# Editing an antibody Fv against bacterial thioredoxin

The target is bacterial thioredoxin: METCIIRCSQCHTQNRIPVAKIASDPQCGKCKQAILSGPVNATGNNFEAFKQAGLPIVIDFWASWCGPCQQFAPTYSQVATELAGKAIFLKLDTEAEQQLAGQFQIRSIPTLMVLKAGKEQTRVAGALPANQFRQWLTQSGIA

The starting Fv, numbered sequentially along each chain: VH: QVQLVQSGAEVKKPGASVKVSCKAFGYNIKLYPTHWVRQAPGQGLEWVGWISPKRGYTNYAQKFQGRVTMTRDTSISTAYMELSRLRSDDTAVYYCARLDSDLFGFDIWGQGTMVTVSS VL: DIQMTQSPSSVSASVGDRVTIACRASESVDDLLNWYQQRPGKAPQLLIYAASNLHSGVPSRFSGSGSGTDFTLTINSLQPEDFATYYCQQLEIFSSTFGGGTKLEIK

Here is the predicted structure of the unmutated complex.
């Protein structure tokens, strides 16, 4: 069966997950928490699997050298936890995944993006305060 | 206190290569992108390319593709730019610069390295 | 590639004058536009980032404005040390382009 590698949002242990099971609230083999209960890393290995999962996708494009990205990370995690199960929240490290990030023509970071059915619906350049981030997601049909 | 110090001037013949070094003091290049910019005598600034701090990923301006290589050695906090198949119009001062992520601007510049390609 | 066009290429002015320098991008760069000052024989120095924000230590007589494709650097009440060459820069995460420069000369 087709599988992908996802690092648990809570303990960061790698898990091999059947692609068909991504939207079914998979549990981490090590810490037993829901793998998607917070943001998870998008990689070239797993991104297509997330697109096929049947949930909206939210992406935070970032890099470790980006101060504003680091400052936004707690807000992204907080909102991702609140909305777990409503969308898949991804973090895409633009330095580690340059080819994948290049497909989206990212000019600046942080950049936030919503995909539905594998297609970009909207993006915003820059970080958003938590309430604005929630409003932006609601306007994108994530609630 | 925070500075970039570059290698000395070079004189090269057409067809040769040059490798310019750029050593960071007061910070580690593993934490900030390093960019390279050149300036021909009496001319403006021209962006050459950059190298990412953690993984060493590079992007080059189109006119330098295939002739420029940027590397770094994080253990000695030093970035390098090598330009091959030199031509007389490569005669320029070559600068390294640090990208500051909060500003998204080049806040620290090296002193420049003059590369002269004899005609 | 994005083209950055500066105008004028040079300007003569006197101490105390107000000078404006224009920079135009071939396509929208949002506010991803910086300004640099280069004194003769020296490396460039950052003046303004994100179109309008003064870098630390830059005198308040310098200001930047604009967004999208059209940007301006303004120097109010020129001082002797302001006679230099000024460059705009479009800067993105993976690439950058400089304008051709504007040389500010003493009249």
């Amino acid at each position: 069966m087709e599988t992908c590698i996802i690092r648990c949002s809570q303990c960061h242990t790698q898990n091999r997950i059947p692609v068909a099971k991504i939207a079914s609230d998979p549990q981490c083999g090590k810490c037993k928490q829901a793998i998607l209960s917070g943001p998870v890393n998008a990689t070239g290995n797993n991104f297509e699997a997330f697109k096929q999962a049947g949930l909206p996708i939210v992406i935070d494009f970032w890099a470790s050298w980006c101060g504003p990205c680091q400052q936004f990370a707690p807000t992204y995690s907080q909102v991702a936890t609140e909305l777990a199960g409503k969308a898949i929240f991804l973090k895409l490290d633009t330095e580690a995944e340059q080819q994948l990030a290049g497909q989206f023509q990212i000019r600046s970071i942080p950049t936030l993006m919503v995909l539905k059915a594998g297609k970009e619906q909207t993006r915003v350049a820059g970080a958003l305060p938590a309430n604005q981030f929630r409003q932006w997601l609601t306007q994108s049909g994530i609630a | 206190q925070v500075q970039l110090v570059q290698s000395g001037a070079e004189v090269k013949k057409p067809g040769a290569s040059v490798k310019v070094s750029c050593k960071a003091f007061g910070y580690n290049i593993k934490l900030y992108p390093t960019h390279w910019v050149r300036q021909a005598p009496g001319q403006g600034l021209e962006w050459v390319g950059w190298i990412s701090p953690k993984r060493g990923y590079t992007n080059y301006a189109q006119k330098f593709q295939g002739r420029v290589t940027m590397t770094r050695d994080t253990s000695i906090s030093t970035a390098y730019m090598e330009l091959s198949r030199l031509r007389s119009d490569d005669t320029a001062v070559y600068y390294c610069a640090r990208l500051d992520s909060d500003l998204f601007g080049f806040d620290i510049w090296g002193q420049g390295t003059m590369v002269t390609v004899s005609s | 590639d994005i083209q950055m066009t500066q105008s004028p290429s040079s300007v003569s002015a006197s101490v105390g004058d107000r000078v404006t320098i224009a920079c135009r991008a071939s396509e929208s760069v949002d506010d991803l536009l910086n300004w640099y000052q280069q004194r003769p024989g020296k490396a460039p120095q950052l003046l303004i980032y994100a179109a309008s924000n003064l870098h630390s230590g830059v005198p308040s007589r310098f200001s930047g404005s604009g967004s999208g494709t059209d940007f301006t650097l303004t120097i109010n009440s020129l001082q002797p040390e302001d006679f230099a060459t000024y460059y705009c820069q479009q800067l993105e995460i993976f690439s950058s382009t400089f304008g051709g420069g504007t040389k500010l000369e003493i009249k």

None of these antibodies has been made or assayed; their structures and binding effects are all predictions.

## VL p.Glu27Ala

VL p.Glu27Ala is predicted to be neutral. The glutamate, in CDR-L1, forms a salt bridge with target Arg107, while alanine makes no lasting contact. That ion pair apparently contributes little, and the starting design remains the incumbent.

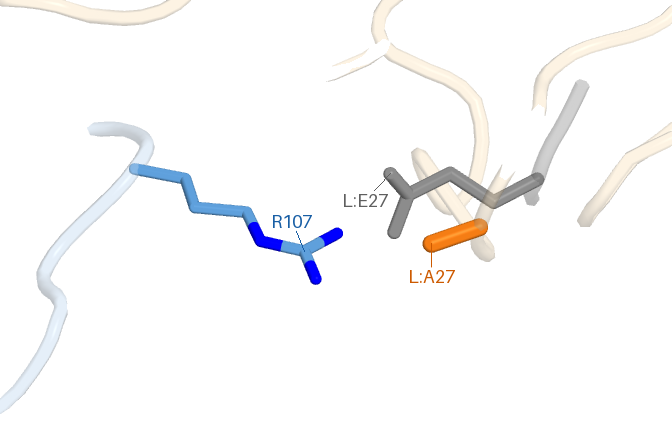
VL p.Glu27Ala beside target Arg107, with the old side chain gray, the new one orange and the target blue. Here and below, any dashes link polar atoms that lie close in one sampled model; the discussion ignores those that don't recur across predictions.

## VH p.Phe104Trp

VH p.Phe104Trp is expected to enhance affinity. Phenylalanine at this CDR-H3 position only grazes target Trp65, Cys66 and Ile109, whereas tryptophan packs against target Trp65, Ser108 and Ile109. The larger indole probably reaches this mostly nonpolar surface better than the phenyl ring does. VH Asn59 also gains a hydrogen bond to target Gln98. The mutant becomes the incumbent.

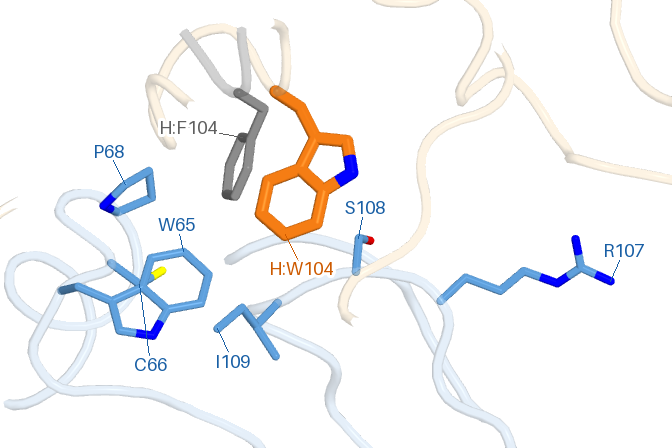
VH p.Phe104Trp with target Trp65, Cys66, Ser108 and Ile109.

## VH p.Pro53Leu/p.Leu99Ile and VL p.Asp30Gly/p.Ile93Thr

This mutant comes out far behind in the prediction and is dropped. It cannot be placed reliably on the target, so only the old contacts are informative. VH Pro53 and Leu99 rest on target Trp65, and VL Asp30 brushes target Arg107. VL Ile93 lies against target Trp65, Thr94, Ile106, Arg107 and Ile109, with a main-chain hydrogen bond to that arginine. A smaller, polar threonine may suit this niche poorly, but any of the edits could be responsible.

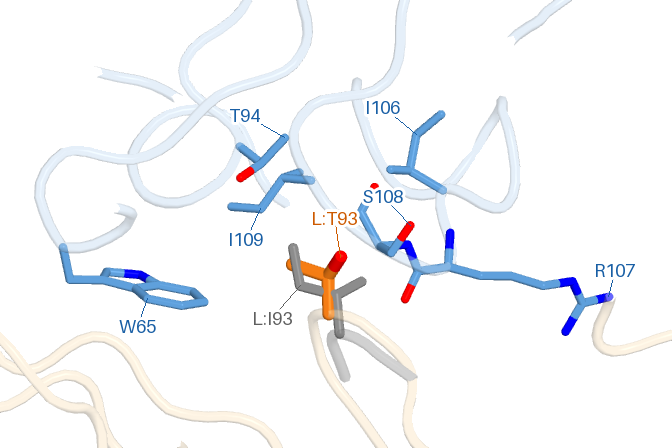
VL p.Ile93Thr among target Trp65, Thr94, Ile106, Arg107 and Ile109.

## VH p.Arg55Asn

With VH p.Arg55Asn, predicted binding is reduced. This CDR-H2 arginine lies along target Glu95 and Ala96 and makes a backbone hydrogen bond to the glutamate. Asparagine hardly reaches either, and the bond from VH Asn59 to target Gln98 also goes. A long, positive side chain seems better suited to this acidic spot, and arginine stays.

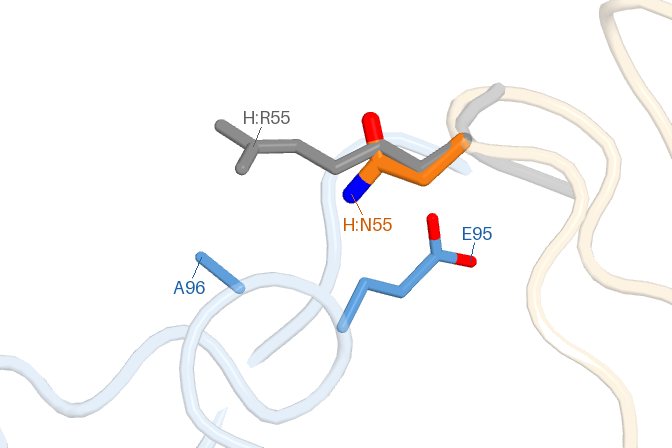
VH p.Arg55Asn next to target Glu95 and Ala96.

## VL p.Glu27Asp

VL p.Glu27Asp leaves predicted binding unchanged. In the incumbent the glutamate only skims target Arg107, and the shorter aspartate has no stable contact. As with alanine, the position looks dispensable, and the incumbent stands.

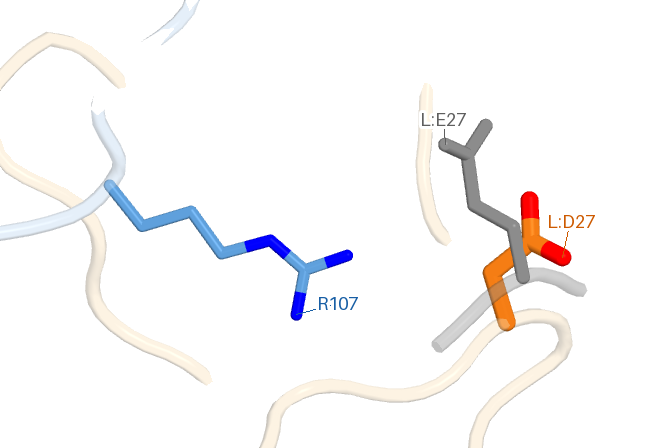
VL p.Glu27Asp near target Arg107.

## VH p.Asn59Asp/p.Trp104Met

VH p.Asn59Asp/p.Trp104Met is predicted to be strongly deleterious. Aspartate loses the CDR-H2 hydrogen bond to target Gln98, perhaps because it lacks the amide's donor group. Methionine keeps only a glancing contact with target Trp65 in place of the indole's broad packing, and VL Leu32 comes off target Arg107. The two effects cannot be separated, and neither edit is kept.

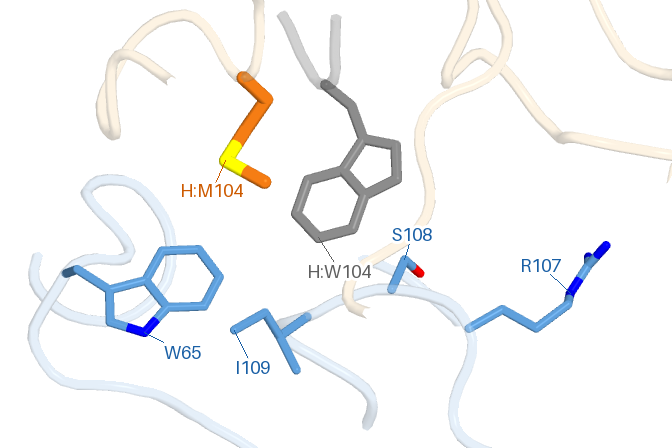
VH p.Trp104Met with target Trp65, Arg107, Ser108 and Ile109.

## VH p.Pro33Tyr/p.Pro53Trp/p.Lys54Thr and VL p.Ser28Tyr

Together these edits are expected to reduce affinity sharply, so the incumbent holds. VH Tyr33, in CDR-H1, keeps the packing against target Trp65, adds a hydrogen bond to it and reaches target Glu95. However, VH Trp53 loses proline's contact with target Trp65, and VH Thr54 loses a backbone hydrogen bond to target Glu95. VH Arg55 trades its packing and backbone bond for salt bridges to target Asp93 and Glu95, while VL Tyr28 preserves a backbone bond to target Arg107. The added bulk may displace CDR-H2 at a cost the new polar contacts cannot repay.

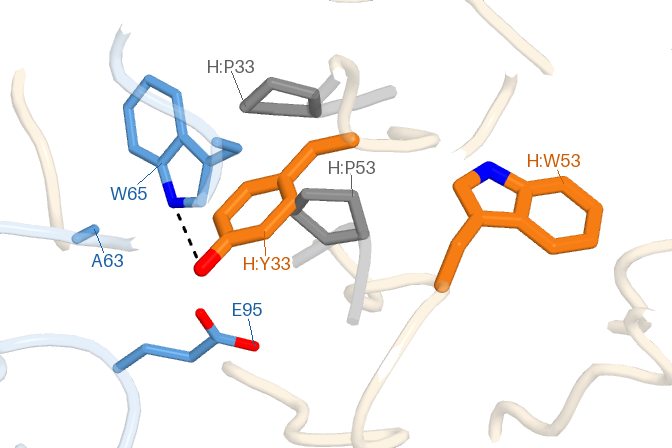
VH p.Pro33Tyr/p.Pro53Trp with target Ala63, Trp65 and Glu95.

## VH p.Pro53Asn and VL p.Glu27Tyr

Predicted binding is greatly reduced for this pair, which is discarded. Beforehand, VH Pro53 sits against target Trp65 and VL Glu27 just reaches target Arg107; afterwards there is no trustworthy model of the complex. Losing the rigid, nonpolar proline is the likelier cause, although VL position 27 has so far shown tolerance only of smaller residues.

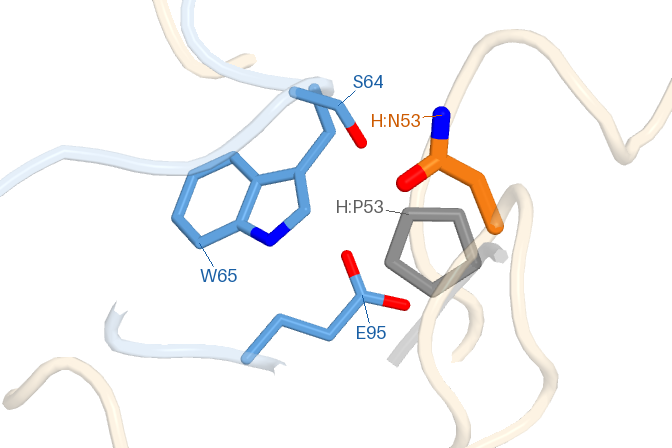
VH p.Pro53Asn beside target Ser64, Trp65 and Glu95.

## VH p.Pro33Leu and VL p.Glu92Gln

This pair comes out ahead in the prediction and becomes the incumbent. VH Leu33 packs against target Trp65 as proline did, and VL Gln92, in CDR-L3, stays against target Arg107 without the salt bridge. Elsewhere, VH Arg55 gains a salt bridge to target Asp93, VH Thr58 a backbone hydrogen bond to target Gln98, and VL Phe94 a contact with target Thr94. The backbone bonds from VH Lys54 and Arg55 to target Glu95 disappear. The benefit may come from this resettling, but it cannot be assigned to either edit.

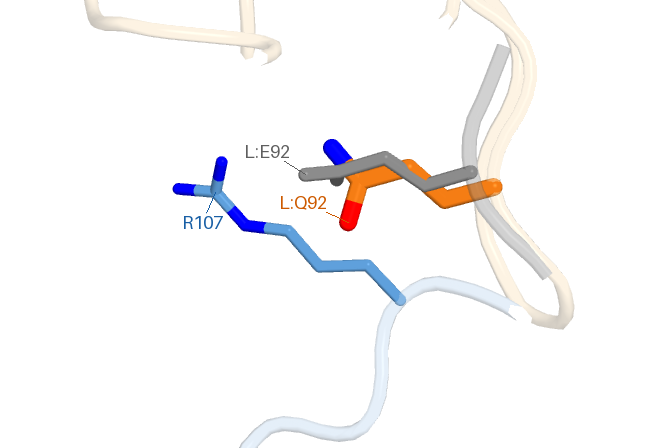
VL p.Glu92Gln against target Arg107.

## VH p.Thr34Val/p.Leu99Phe/p.Asp102Trp and VL p.Gln92Ala

This combination is predicted to be beneficial, and all four edits are carried forward. In CDR-H3, VH Asp102 meets only target Pro68, whereas tryptophan covers target Gly67, Pro68 and Gln71, a helical surface that plausibly suits a flat ring. VH Phe99 maintains the contact with target Trp65, VL Ala92 still meets target Arg107, and VH position 34 stays out of contact. VH Ser101 gains a hydrogen bond to the backbone of target Trp65 and packs against target Cys66. Broader aromatic packing is a reasonable explanation, though no edit is isolated.

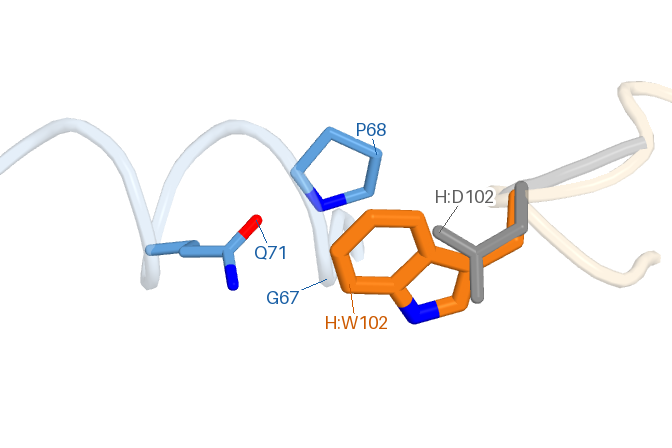
VH p.Asp102Trp with target Gly67, Pro68 and Gln71.

## VL p.Ala92Glu

VL p.Ala92Glu is predicted to be neutral, so alanine stays. Glutamate restores the salt bridge to target Arg107, and VL Ser28 regains its backbone bond to that residue. In exchange, the arginine loses its packing with VL Val29 and its hydrogen bond with VL Gln90. It seems to swap partners without net gain.

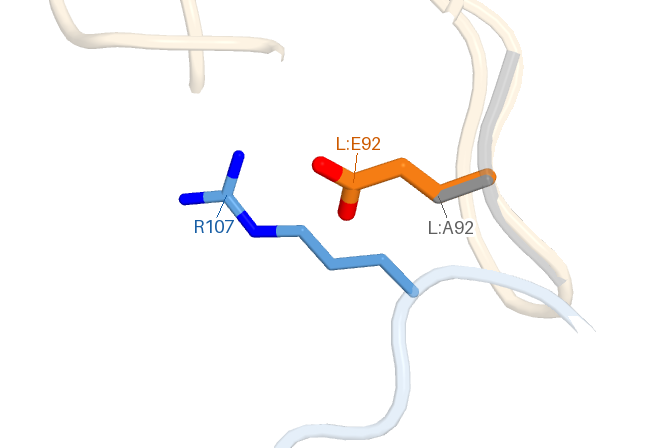
VL p.Ala92Glu beside target Arg107.

## VH p.Tyr32Lys/p.Lys54Arg/p.Asn59Gly and VL p.Leu91Asp

This mutant falls far behind the incumbent in the prediction and is set aside. VH Gly59 cannot keep the hydrogen bond to target Gln98, and VH Lys32 loses a faint contact with target Trp65. VH Arg54 and VL Asp91 remain marginal to target Ser64 and Arg107, respectively. Target Arg107 leaves VL Val29, Asp30 and Gln90 for VL Glu27 and Ser28. The lost bond may matter, as may placing a charge where leucine sat.

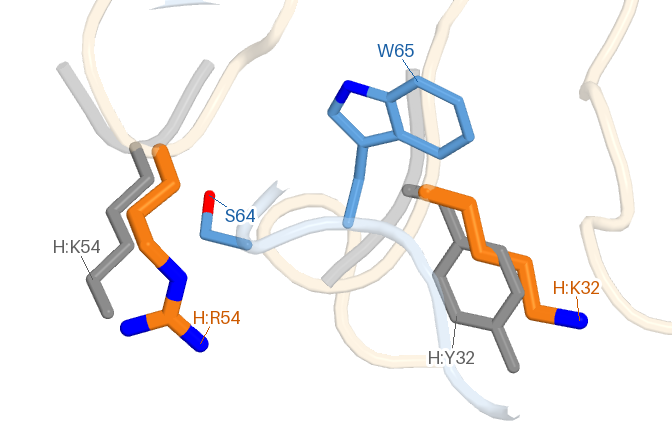
VH p.Tyr32Lys/p.Lys54Arg near target Ser64 and Trp65.

## VH p.Leu33Tyr and VL p.Ala92Tyr

The two tyrosines are expected to reduce affinity substantially and are not retained. Both keep their packing and add hydrogen bonds, VH Tyr33 to target Trp65 and Glu95, and VL Tyr92 to target Arg107. Yet VH Thr58 and Asn59 both lose their bonds to target Gln98. Accommodating the rings probably disturbs the neighboring interface.

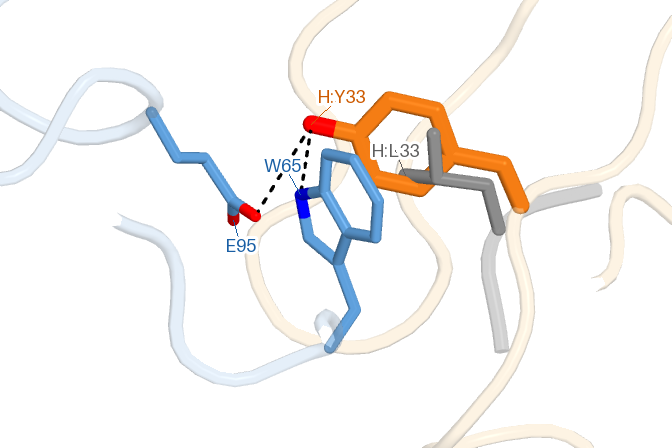
VH p.Leu33Tyr with target Trp65 and Glu95.

## VH p.Leu33Trp and VL p.Ala92Trp

Tryptophan at both positions is predicted to be strongly deleterious, leaving the incumbent in place. VH Trp33 still meets target Trp65, and VL Trp92 target Arg107. Despite some extra CDR-H2 packing, the hydrogen bonds from VH Asn59 to target Gln98 and from VL Gln90 to target Arg107 break. At least one of these sites appears short of room for a large ring.

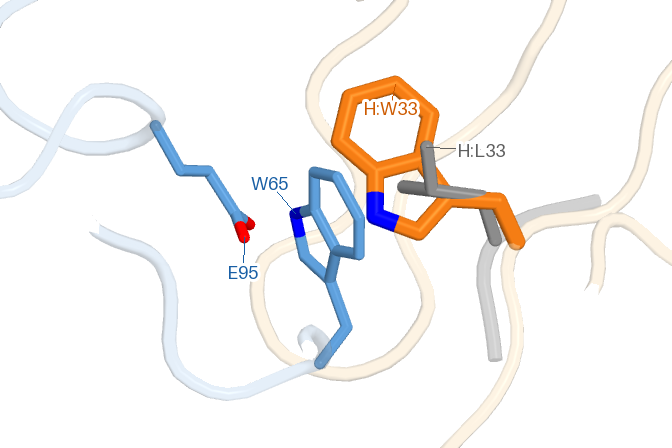
VH p.Leu33Trp with target Trp65 and Glu95.

## VH p.Trp102Asp/p.Trp104Phe and VL p.Leu32Asn/p.Ala92Ser

Predicted binding is reduced by this set, and the incumbent stays. VH Asp102 holds only target Pro68 and VH Phe104 only target Ser108, giving up much of what the tryptophans covered. VL Asn32 stops packing against target Ser108 but hydrogen-bonds to target Arg107, which still rests on VL Ser92. That arginine gains backbone bonds from VL Val29 and Leu91 and loses its salt bridge with VL Asp30. The extra hydrogen bonds apparently do not offset the losses.

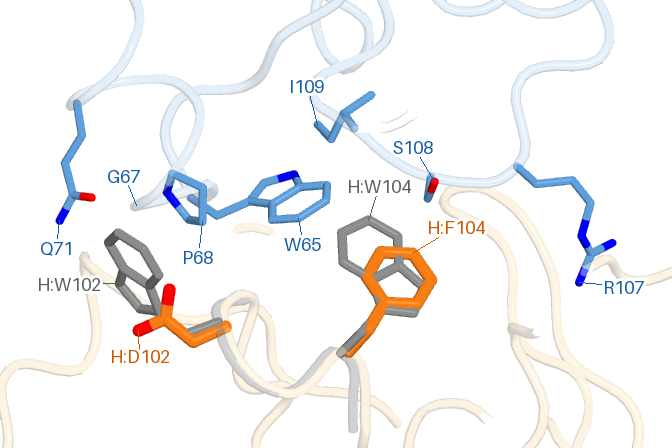
VH p.Trp102Asp/p.Trp104Phe with target Trp65, Gly67, Pro68, Gln71, Ser108 and Ile109.

## VH p.Tyr32Met/p.Asn59His/p.Trp104Val and VL p.Leu91Gln

This mutant comes out level in the prediction and does not replace the incumbent. VH His59 preserves the hydrogen bond to target Gln98, while VH Met32 and VL Gln91 stay at the fringes of target Trp65 and Arg107. VH Val104 loses all of tryptophan's packing, and VL Ile93 replaces VL Leu32 against target Ser108. The contacts do not explain why this costs nothing, but the indole is evidently not essential in every setting.

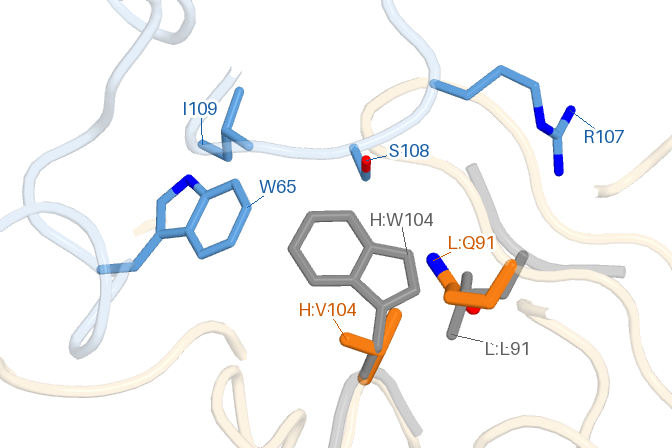
VH p.Trp104Val and VL p.Leu91Gln with target Trp65, Arg107, Ser108 and Ile109.

## VH p.Ser52Asp/p.Tyr57Phe/p.Asn59Arg and VL p.Leu32Tyr

Predicted binding is unchanged with these edits, and none is adopted. VH Asp52 exchanges serine's hydrogen bond to target Glu95 for packing against target Trp65 and Glu95, bringing two negative charges together. VH Phe57 keeps the contacts with target Glu95 and Ala96, and VH Arg59 still bonds to target Gln98. VL Tyr32 retains leucine's packing and adds a hydrogen bond to target Ser108, while VL Asp30 loses its salt bridge to target Arg107. Gains and losses may simply cancel.

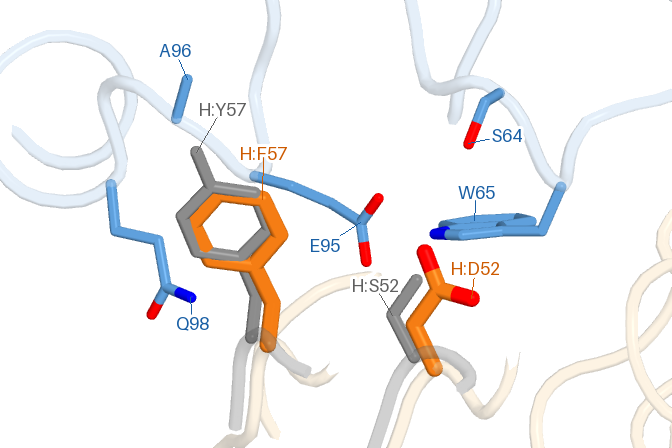
VH p.Ser52Asp/p.Tyr57Phe with target Trp65, Glu95, Ala96 and Gln98.

## The final design and what the target wants

The best design overall carries VH p.Pro33Leu/p.Thr34Val/p.Leu99Phe/p.Asp102Trp/p.Phe104Trp and VL p.Glu92Ala. Its complex is modelled with confidence, and it is predicted to bind far better than the start.

Its sequence is: VH: QVQLVQSGAEVKKPGASVKVSCKAFGYNIKLYLVHWVRQAPGQGLEWVGWISPKRGYTNYAQKFQGRVTMTRDTSISTAYMELSRLRSDDTAVYYCARFDSWLWGFDIWGQGTMVTVSS VL: DIQMTQSPSSVSASVGDRVTIACRASESVDDLLNWYQQRPGKAPQLLIYAASNLHSGVPSRFSGSGSGTDFTLTINSLQPEDFATYYCQQLAIFSSTFGGGTKLEIK

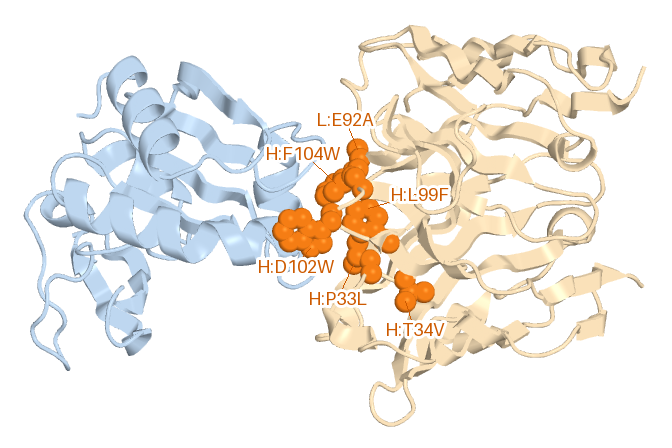
The whole final complex, with the target pale blue, the binder pale orange and the side chains that differ from the start as orange spheres.

The predictions favor nonpolar packing around target Trp65, supplied by VH Leu33, Phe99 and Trp104 and by VL Ile93, which also reaches target Ile106 and Ile109. Tryptophan is preferred to phenylalanine at VH 104, although valine is tolerated in one combination. Alongside, a small VH Ser101 bonds to the target backbone, and a broad ring at VH 102 covers target Gly67, Pro68 and Gln71.

In CDR-H2 they favor arginine at VH 55, facing target Asp93 and Glu95, and a hydrogen-bond donor at VH 59 for target Gln98, where asparagine, histidine and arginine all serve. Target Arg107 is held by VL Val29, Asp30, Leu32, Gln90 and Ala92 and the backbone of VL Ile93; salt bridges from VL 27 or 92 bring no predicted advantage.

They argue against shortening VH Arg55 to asparagine and against large aromatics at VH 33 and VL 92 together. Replacing VH Pro53, making VL Ile93 polar and removing the donor at VH 59 also look risky, though each is seen only alongside other edits. A new hydrogen bond or salt bridge is not expected to help if the surrounding contacts are lost in making it.